The target is a halobacterial output domain-containing protein from the halophilic archaeon J07HX64, possibly a single domain of it: MPERLQVTNWERLVEELERFDAPERTVETDRVRLSFDRAHLSVTRDGQFDAGMPLHEVSGETADSVTIDHTAGTVTLTGDSFEYTFRRPE

The starting design is a minibinder of 91 residues: GKKPLISESLYKNKKVDILIVQFFINRKLSEKLGEKIKKDFLEKLKNEKEKFKFEFDEEDNGFLFKVKSPDFDYWVKLAKKSLEEVLEKYQ

Predicted starting complex, target first:
């Protein structure tokens, strides 16, 4: 089931991002990065994020909450006026 | 349930009416038939292509759209439906 977490609940968010199916994870004090062959998603403790794939990149936004759907393979970052859904590559 | 023909990564910003979406298609199909799929897709969109700018990459198995319009939900739904119809030919 999808879990929606406020970024301020950082330790819980890190736990859920570590469970997200990805080939490689880097966890730092203030940052979590999920790395795939040609894609990545990085989220910081203050809600900044950076996502990239060969065809698109998203950065420069600050998220308030993160919704993780482990079954669908998505991470949705939501802020004041924006929403970005990162989808786990095949 | 059924596995969809297309999945997507989607960025929406309603303050400035910007949508960026990447549709992903089956990777083996993209690698084998990507140029045929692109050609058929462009033909279905020919009356709308001035309203879309998109990129296609067989290795990234998809089509990226960048849309600046208050009607971006409509345009993306049209594009997705058109691509699904094209992909049904190659099942």
């Amino acid at each position: 089931m999808p879990e929606r977490l406020q970024v301020t609940n950082w330790e819980r968010l890190v736990e859920e991002l570590e469970r997200f199916d990805a080939p490689e994870r880097t966890v730092e004090t203030d940052r979590v990065r999920l790395s795939f062959d040609r894609a990545h998603l990085s989220v910081t403790r203050d809600g900044q994020f950076d996502a990239g794939m060969p065809l698109h990149e998203v950065s420069g936004e600050t998220a308030d909450s993160v919704t993780i759907d482990h079954t669908a393979g998505t991470v949705t970052l939501t802020g004041d006026s924006f929403e970005y859904t990162f989808r786990r590559p095949e | 349930g059924k596995k969809p023909l297309i999945s997507e990564s989607l960025y929406k910003n309603k303050k400035v009416d910007i949508l960026i979406v990447q549709f992903f298609i089956n990777r083996k199909l993209s690698e084998k038939l990507g140029e045929k799929i692109k050609k058929d897709f462009l033909e279905k969109l020919k009356n709308e292509k001035e309203k879309f700018k998109f990129e296609f990459d067989e290795e990234d198995n998809g089509f990226l759209f960048k849309v600046k319009s208050p009607d971006f939900d409509y345009w993306v739904k049209l594009a997705k439906k058109s691509l699904e119809e094209v992909l049904e030919k190659y099942q």

The site centers on a target strand running from Phe82 to Arg87. The binder's first strand pairs with it, with backbone hydrogen bonds from binder Leu10, Lys12 and the adjoining Lys14 to target Thr85, Glu83 and Ser81, respectively. The binder's other strands and a connecting loop meet a neighboring target patch formed by Met53, Pro54, Leu55 and His56, with Arg38 alongside.

All complexes described here are models, and every binding outcome is a prediction drawn from them rather than a measurement. Each step edits the binder and is compared with the parent sequence, meaning the best design up to that point.

The first step changes lysine 12 to glutamine, and computed binding goes down sharply. In the parent, this first-strand residue pairs with target Glu83 through its backbone, whereas the variant cannot be placed on the target with confidence. Glutamine could make the same backbone bond, so the loss may reflect removal of a positive charge beside an acidic residue. The edit is discarded.

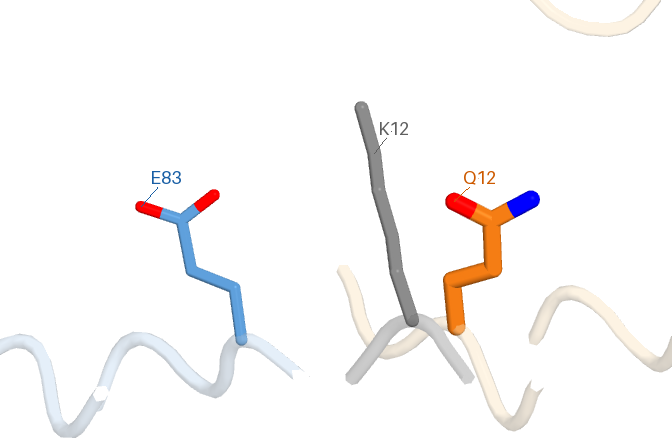
Lysine 12 to glutamine beside target Glu83, with the old side chain in gray, the new one in orange and target residues in blue. These views use one predicted model apiece and draw its polar contacts as dashes; the discussion ignores those that don't recur across predictions.

Changing isoleucine 25 to valine lowers computed binding. This loop residue only grazes target Glu90 in the parent, yet the variant has no reliable docked position. So marginal a contact does not explain the result, and the parent sequence stands.

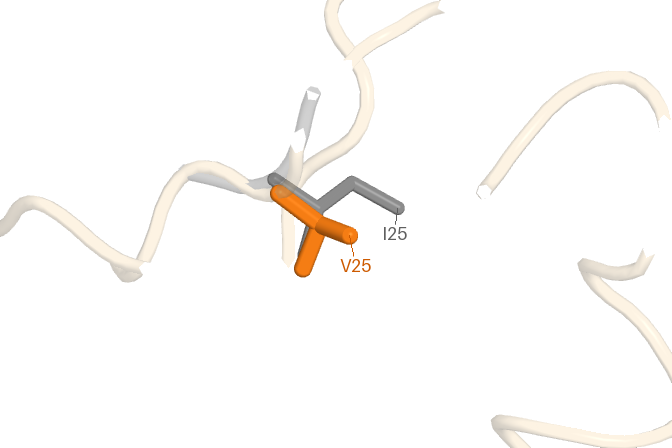
Isoleucine 25 to valine, with no target residue near enough to be drawn.

With serine 7 changed to lysine, computed binding goes up. Both side chains rest against target Arg87 from the binder's first strand, but lysine also forms a salt bridge with target Glu90, a plausible source of the gain. Elsewhere, binder Glu59 meets target Leu55, binder Asp60 leaves target Pro54 and Leu55, and binder Ser9 loses its hydrogen bond to the target Arg87 backbone. Lys7 is carried forward in the new parent sequence.

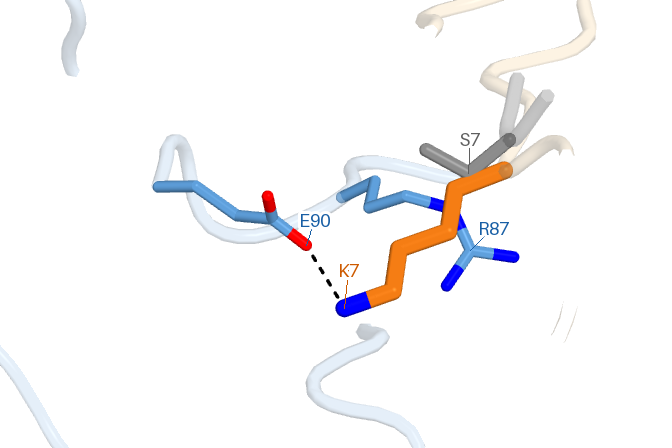
Serine 7 to lysine, shown with target Arg87 and Glu90.

The next step, serine 9 to tyrosine, brings a large fall in computed binding. In the current parent, Ser9 hydrogen bonds from the first strand to the backbone of target Thr85. The variant yields no dependable complex, possibly because an aromatic ring cannot fit where a small hydroxyl approaches the target's main chain. Serine is retained.

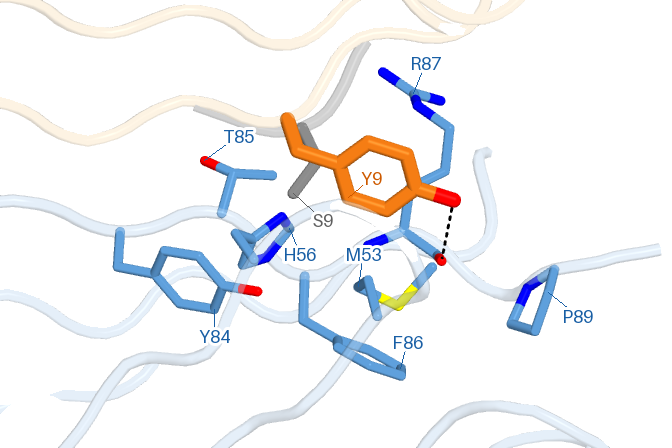
Serine 9 to tyrosine among target Met53, His56, Tyr84, Thr85, Phe86, Arg87 and Pro89.

Computed binding goes down steeply when phenylalanine 24 is changed to leucine. The parent's ring, on the second strand, lies against target Met53, while the variant's placement is uncertain. Leucine is also hydrophobic, which suggests that the size or flat face of the ring matters, as it often does beside methionine. The edit is dropped.

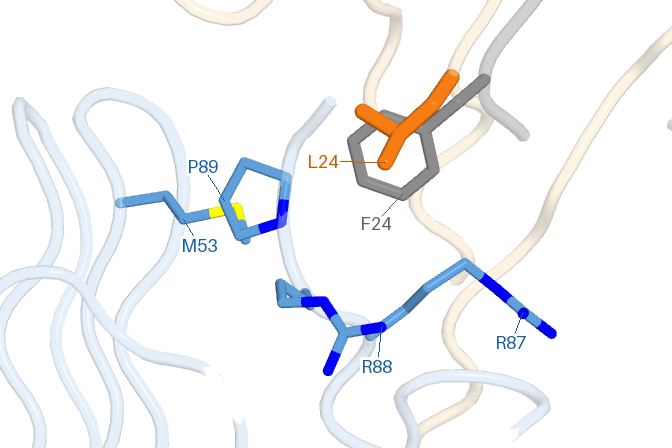
Phenylalanine 24 to leucine, with target Met53, Arg87, Arg88 and Pro89.

Lysine 14 to serine reduces computed binding by a wide margin. This loop position keeps its backbone pairing with target Ser81, and the new hydroxyl adds a hydrogen bond to that residue's backbone. Salt bridges also appear between binder Lys15 and target Asp80, and between binder Asp60 and target Arg38. These gains do not account for the decline, although losing a positive charge near an acidic surface might. Lys14 stays.

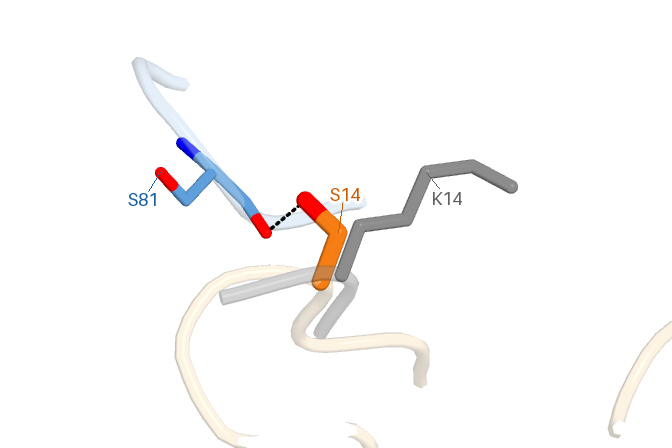
Lysine 14 to serine next to target Ser81.

When asparagine 13 is changed to leucine, computed binding goes down strongly. Both residues, at the end of the first strand, make only glancing contact with target Glu61, Ser81 and Phe82. Binder Asp60 gains a salt bridge with target Arg38, but binder Tyr11 loses its hydrogen bond to target Glu61. A bulky nonpolar group may disturb this polar corner, and the edit is not kept.

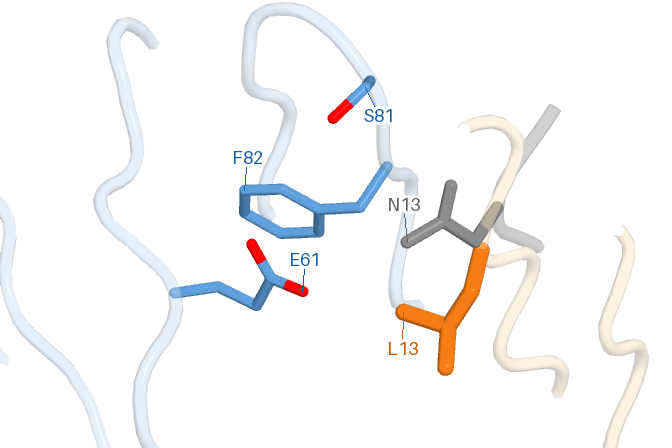
Asparagine 13 to leucine, with target Glu61, Ser81 and Phe82.

Another edit at this position, asparagine 13 to aspartate, sends computed binding down. Light contact by a neutral amide gives way to a negative charge close to target Glu61, and binder Ser9 loses its bond to the target Thr85 backbone. Since the two side chains are nearly the same shape, repulsion is the likely cause. The parent is unchanged.

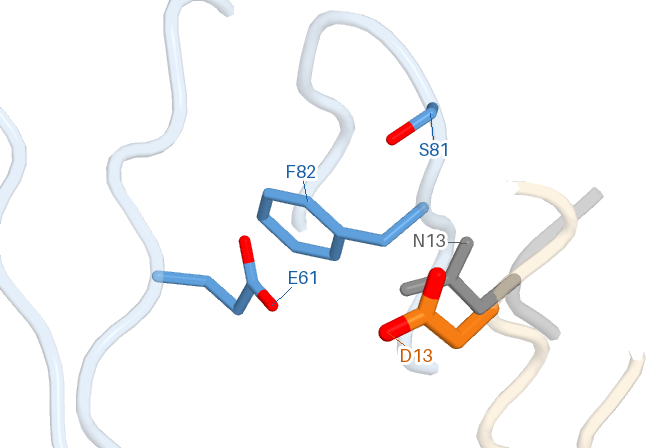
Asparagine 13 to aspartate, with target Glu61, Ser81 and Phe82.

Changing glutamine 22 to glutamate makes computed binding go up substantially. This second-strand residue still lies against target Leu55 and His56 and hydrogen bonds to His56, and it now also bonds to the Leu55 backbone. A carboxylate is a strong hydrogen bond acceptor and may anchor this patch better than the amide does.

The surrounding contacts shift as well. Binder Lys12 forms a salt bridge with target Glu83, and binder Ser9 switches from the backbone of target Thr85 to that of Arg87. Binder Asp60 takes over the salt bridge with target Arg38 from binder Glu59, which also leaves target Leu55. Glu22 joins Lys7 in the parent sequence.

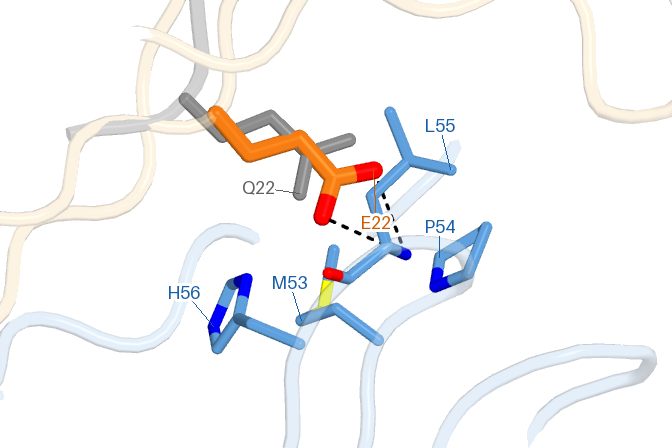
Glutamine 22 to glutamate, shown with target Met53, Pro54, Leu55 and His56.

Tyrosine 11 to histidine produces a large drop in computed binding. From the first strand, the tyrosine contacts target Val58, Phe82 and Tyr84 and hydrogen bonds to target Glu61, whereas the variant has no convincing bound arrangement. The smaller, more polar histidine probably cannot both cover the hydrophobic cluster and reach the carboxylate. Tyr11 is retained.

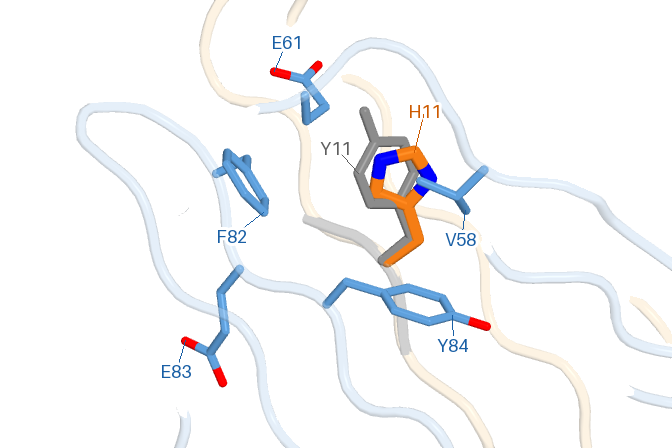
Tyrosine 11 to histidine, with target Val58, Glu61, Phe82, Glu83 and Tyr84.

The following step combines leucine 10 to valine with asparagine 13 to serine, and computed binding goes up. Binder Val10 preserves the backbone pairing with target Thr85 but gives up leucine's side-chain contact with it. Binder Ser13 brushes target Glu61 and Ser81, as asparagine does, and also Phe82. These small differences offer no clear explanation. Valine is well suited to strands, and serine avoids both leucine's bulk and aspartate's charge, but neither edit can be credited alone. Both enter the parent sequence.

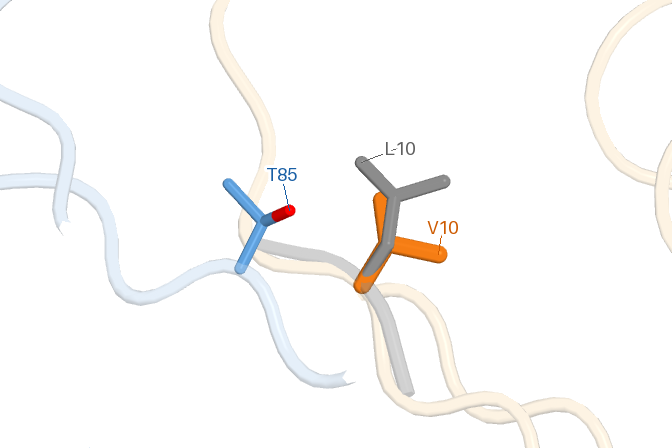
Leucine 10 to valine beside target Thr85.

With isoleucine 25 to valine and aspartate 60 to glutamine together, computed binding holds about level. Neither residue at position 25 has a persistent target contact. In the other loop, binder Gln60 remains against target Pro54 and Leu55 and replaces the salt bridge to target Arg38 with hydrogen bonds, which may be a comparable exchange. The earlier penalty for Val25 is not evident, although the changed parent or the second edit could mask it. Neither edit is adopted.

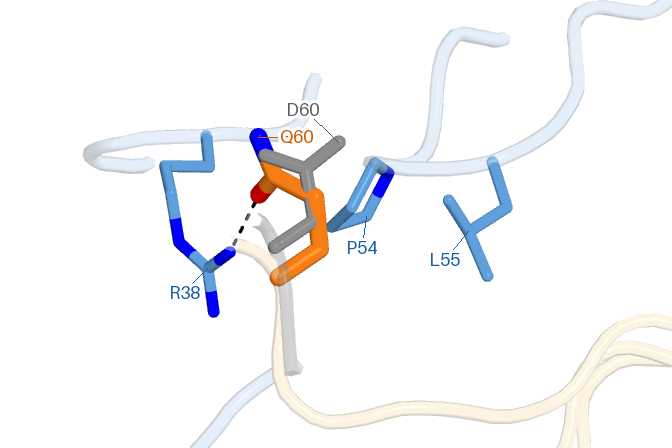
Aspartate 60 to glutamine, with target Arg38, Pro54 and Leu55.

Computed binding goes down heavily for serine 9 to tryptophan paired with glutamate 22 to leucine. The parent uses these side chains to hydrogen bond to the target's Arg87 backbone, Leu55 backbone and His56, and the variant has no trustworthy placement. Both edits replace a polar anchor with a largely nonpolar group, so either could be responsible. The pair is discarded.

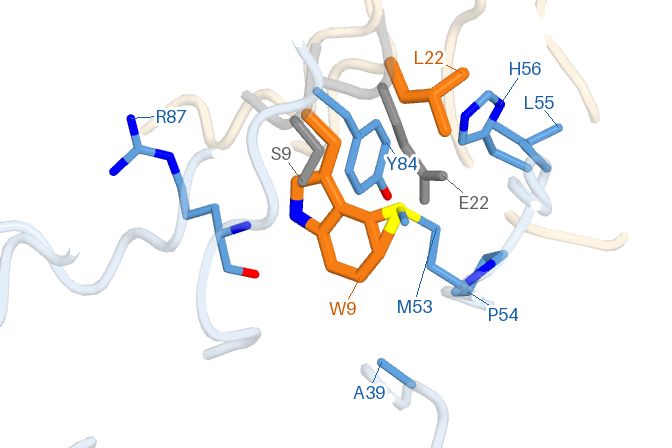
Serine 9 to tryptophan and glutamate 22 to leucine, with target Ala39, Met53, Pro54, Leu55, His56, Tyr84 and Arg87.

A single edit, serine 9 to isoleucine, lowers computed binding greatly. It removes the hydroxyl that bonds to the target Arg87 backbone, and the variant cannot be docked with confidence. Taken with the tyrosine and tryptophan variants, this suggests that the position needs a small polar side chain. Ser9 remains.

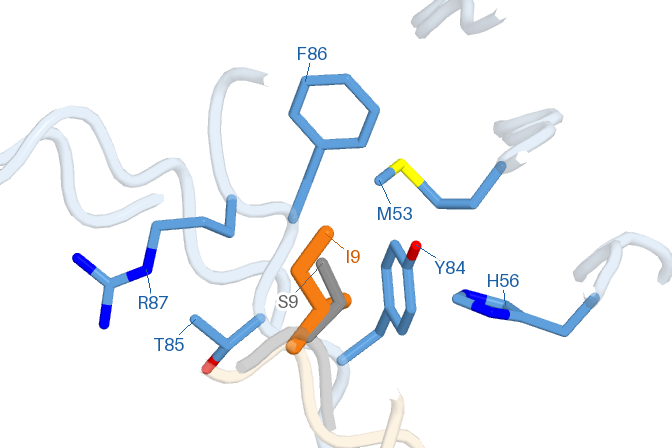
Serine 9 to isoleucine, with the variant laid onto the earlier design's pose among target Met53, His56, Tyr84, Thr85, Phe86 and Arg87.

On changing isoleucine 20 to histidine, computed binding goes down markedly. The isoleucine, on the second strand, sits against target His56, but the histidine finds no lasting partner. Binder Glu22 also loses its bond to the target Leu55 backbone, and binder Ser9 moves from the backbone of target Arg87 to that of Thr85. Ile20 may therefore help hold the neighboring hydrogen bonds in position, and it is kept.

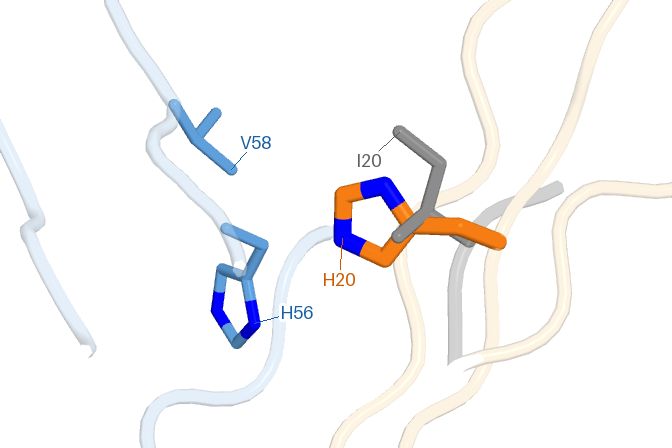
Isoleucine 20 to histidine, with target His56 and Val58.

Lysine 15 to tyrosine together with glutamate 22 to tyrosine causes a steep decline in computed binding. In the loop, binder Lys15 forms a salt bridge with target Glu61, whereas Tyr15 only skims target Ser81. Binder Tyr22 contacts target Met53 in place of the hydrogen bonds to Leu55 and His56. Binder Lys7 gains a bond to the target Glu90 backbone, and binder Lys14 loses side-chain contact with target Ser81. The lost polar interactions probably outweigh the gains, though the two edits cannot be separated. Both are dropped.

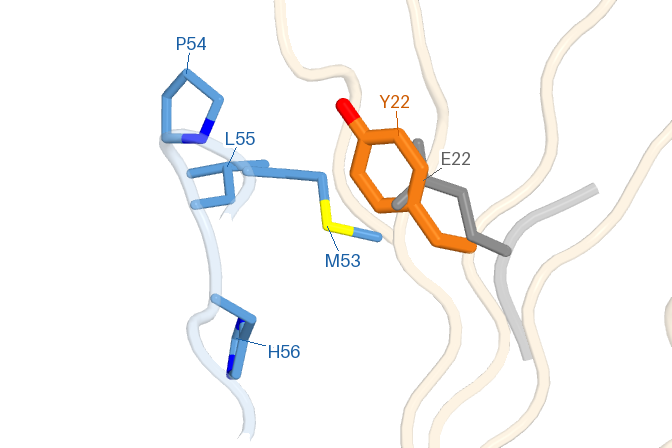
Glutamate 22 to tyrosine, with target Met53, Pro54, Leu55 and His56.

For lysine 7 to alanine combined with glutamate 22 to alanine, computed binding goes down sharply. Binder Ala7 touches target Pro89 instead of Arg87, while binder Ala22 loses the hydrogen bonds to target Leu55 and His56 and scarcely reaches Met53. Binder Glu8 gains backbone pairing, packing and a salt bridge with target Arg87, but binder Ser9 loses its bond to that residue and binder Leu64 leaves target Leu55. The rearrangement apparently fails to replace what the longer side chains supply, and the share due to each edit is unknown. The parent sequence stands.

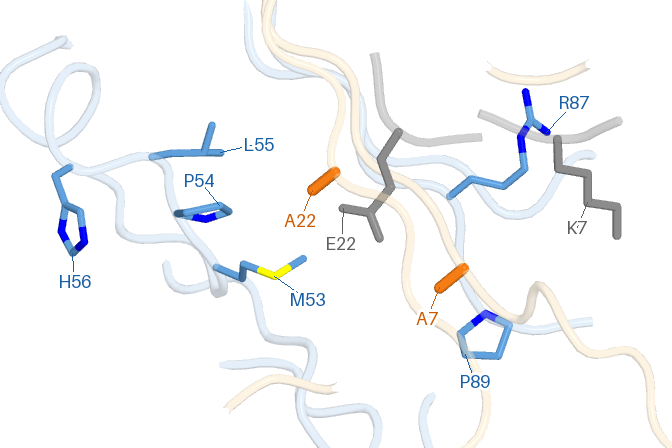
Lysine 7 to alanine and glutamate 22 to alanine, with target Met53, Pro54, Leu55, His56, Arg87 and Pro89.

The best design overall carries serine 7 to lysine, leucine 10 to valine, asparagine 13 to serine and glutamine 22 to glutamate. Its computed binding is far above that of the starting design, and its interface is modeled with confidence.

Its sequence is: GKKPLIKESVYKSKKVDILIVEFFINRKLSEKLGEKIKKDFLEKLKNEKEKFKFEFDEEDNGFLFKVKSPDFDYWVKLAKKSLEEVLEKYQ

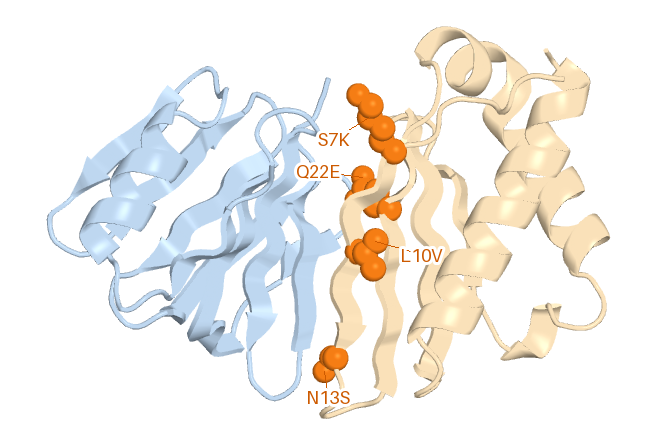
The whole final complex, with the target in pale blue, the binder in pale orange and the side chains that differ from the start as orange spheres.

Against this target, the predictions favor a binder strand that pairs with the backbone from target Ser81 to Arg87. Along it, binder position 9 suits a small hydroxyl that reaches the target's main chain, and position 11 suits a tyrosine spanning target Val58, Phe82, Tyr84 and Glu61. Lysine is favored at positions 7, 12 and 14, although the salt bridge from Lys7 to target Glu90 does not persist in the final model. Binder Lys15 pairs with target Glu61, and Val10 and Ser13 are supported only as a combination.

On the second strand, the largest predicted gain comes from a glutamate at position 22 that hydrogen bonds to target His56 and the Leu55 backbone. It is flanked by binder Ile20 against target His56 and the ring of binder Phe24 against target Met53. The predictions disfavor bulky residues at position 9, smaller replacements at 11 and 24, leucine or a negative charge at 13, histidine at 20, and removal of the lysines near the target's acidic residues. Every variant that gives up Glu22 also fares far worse in the models, though each carries a second edit.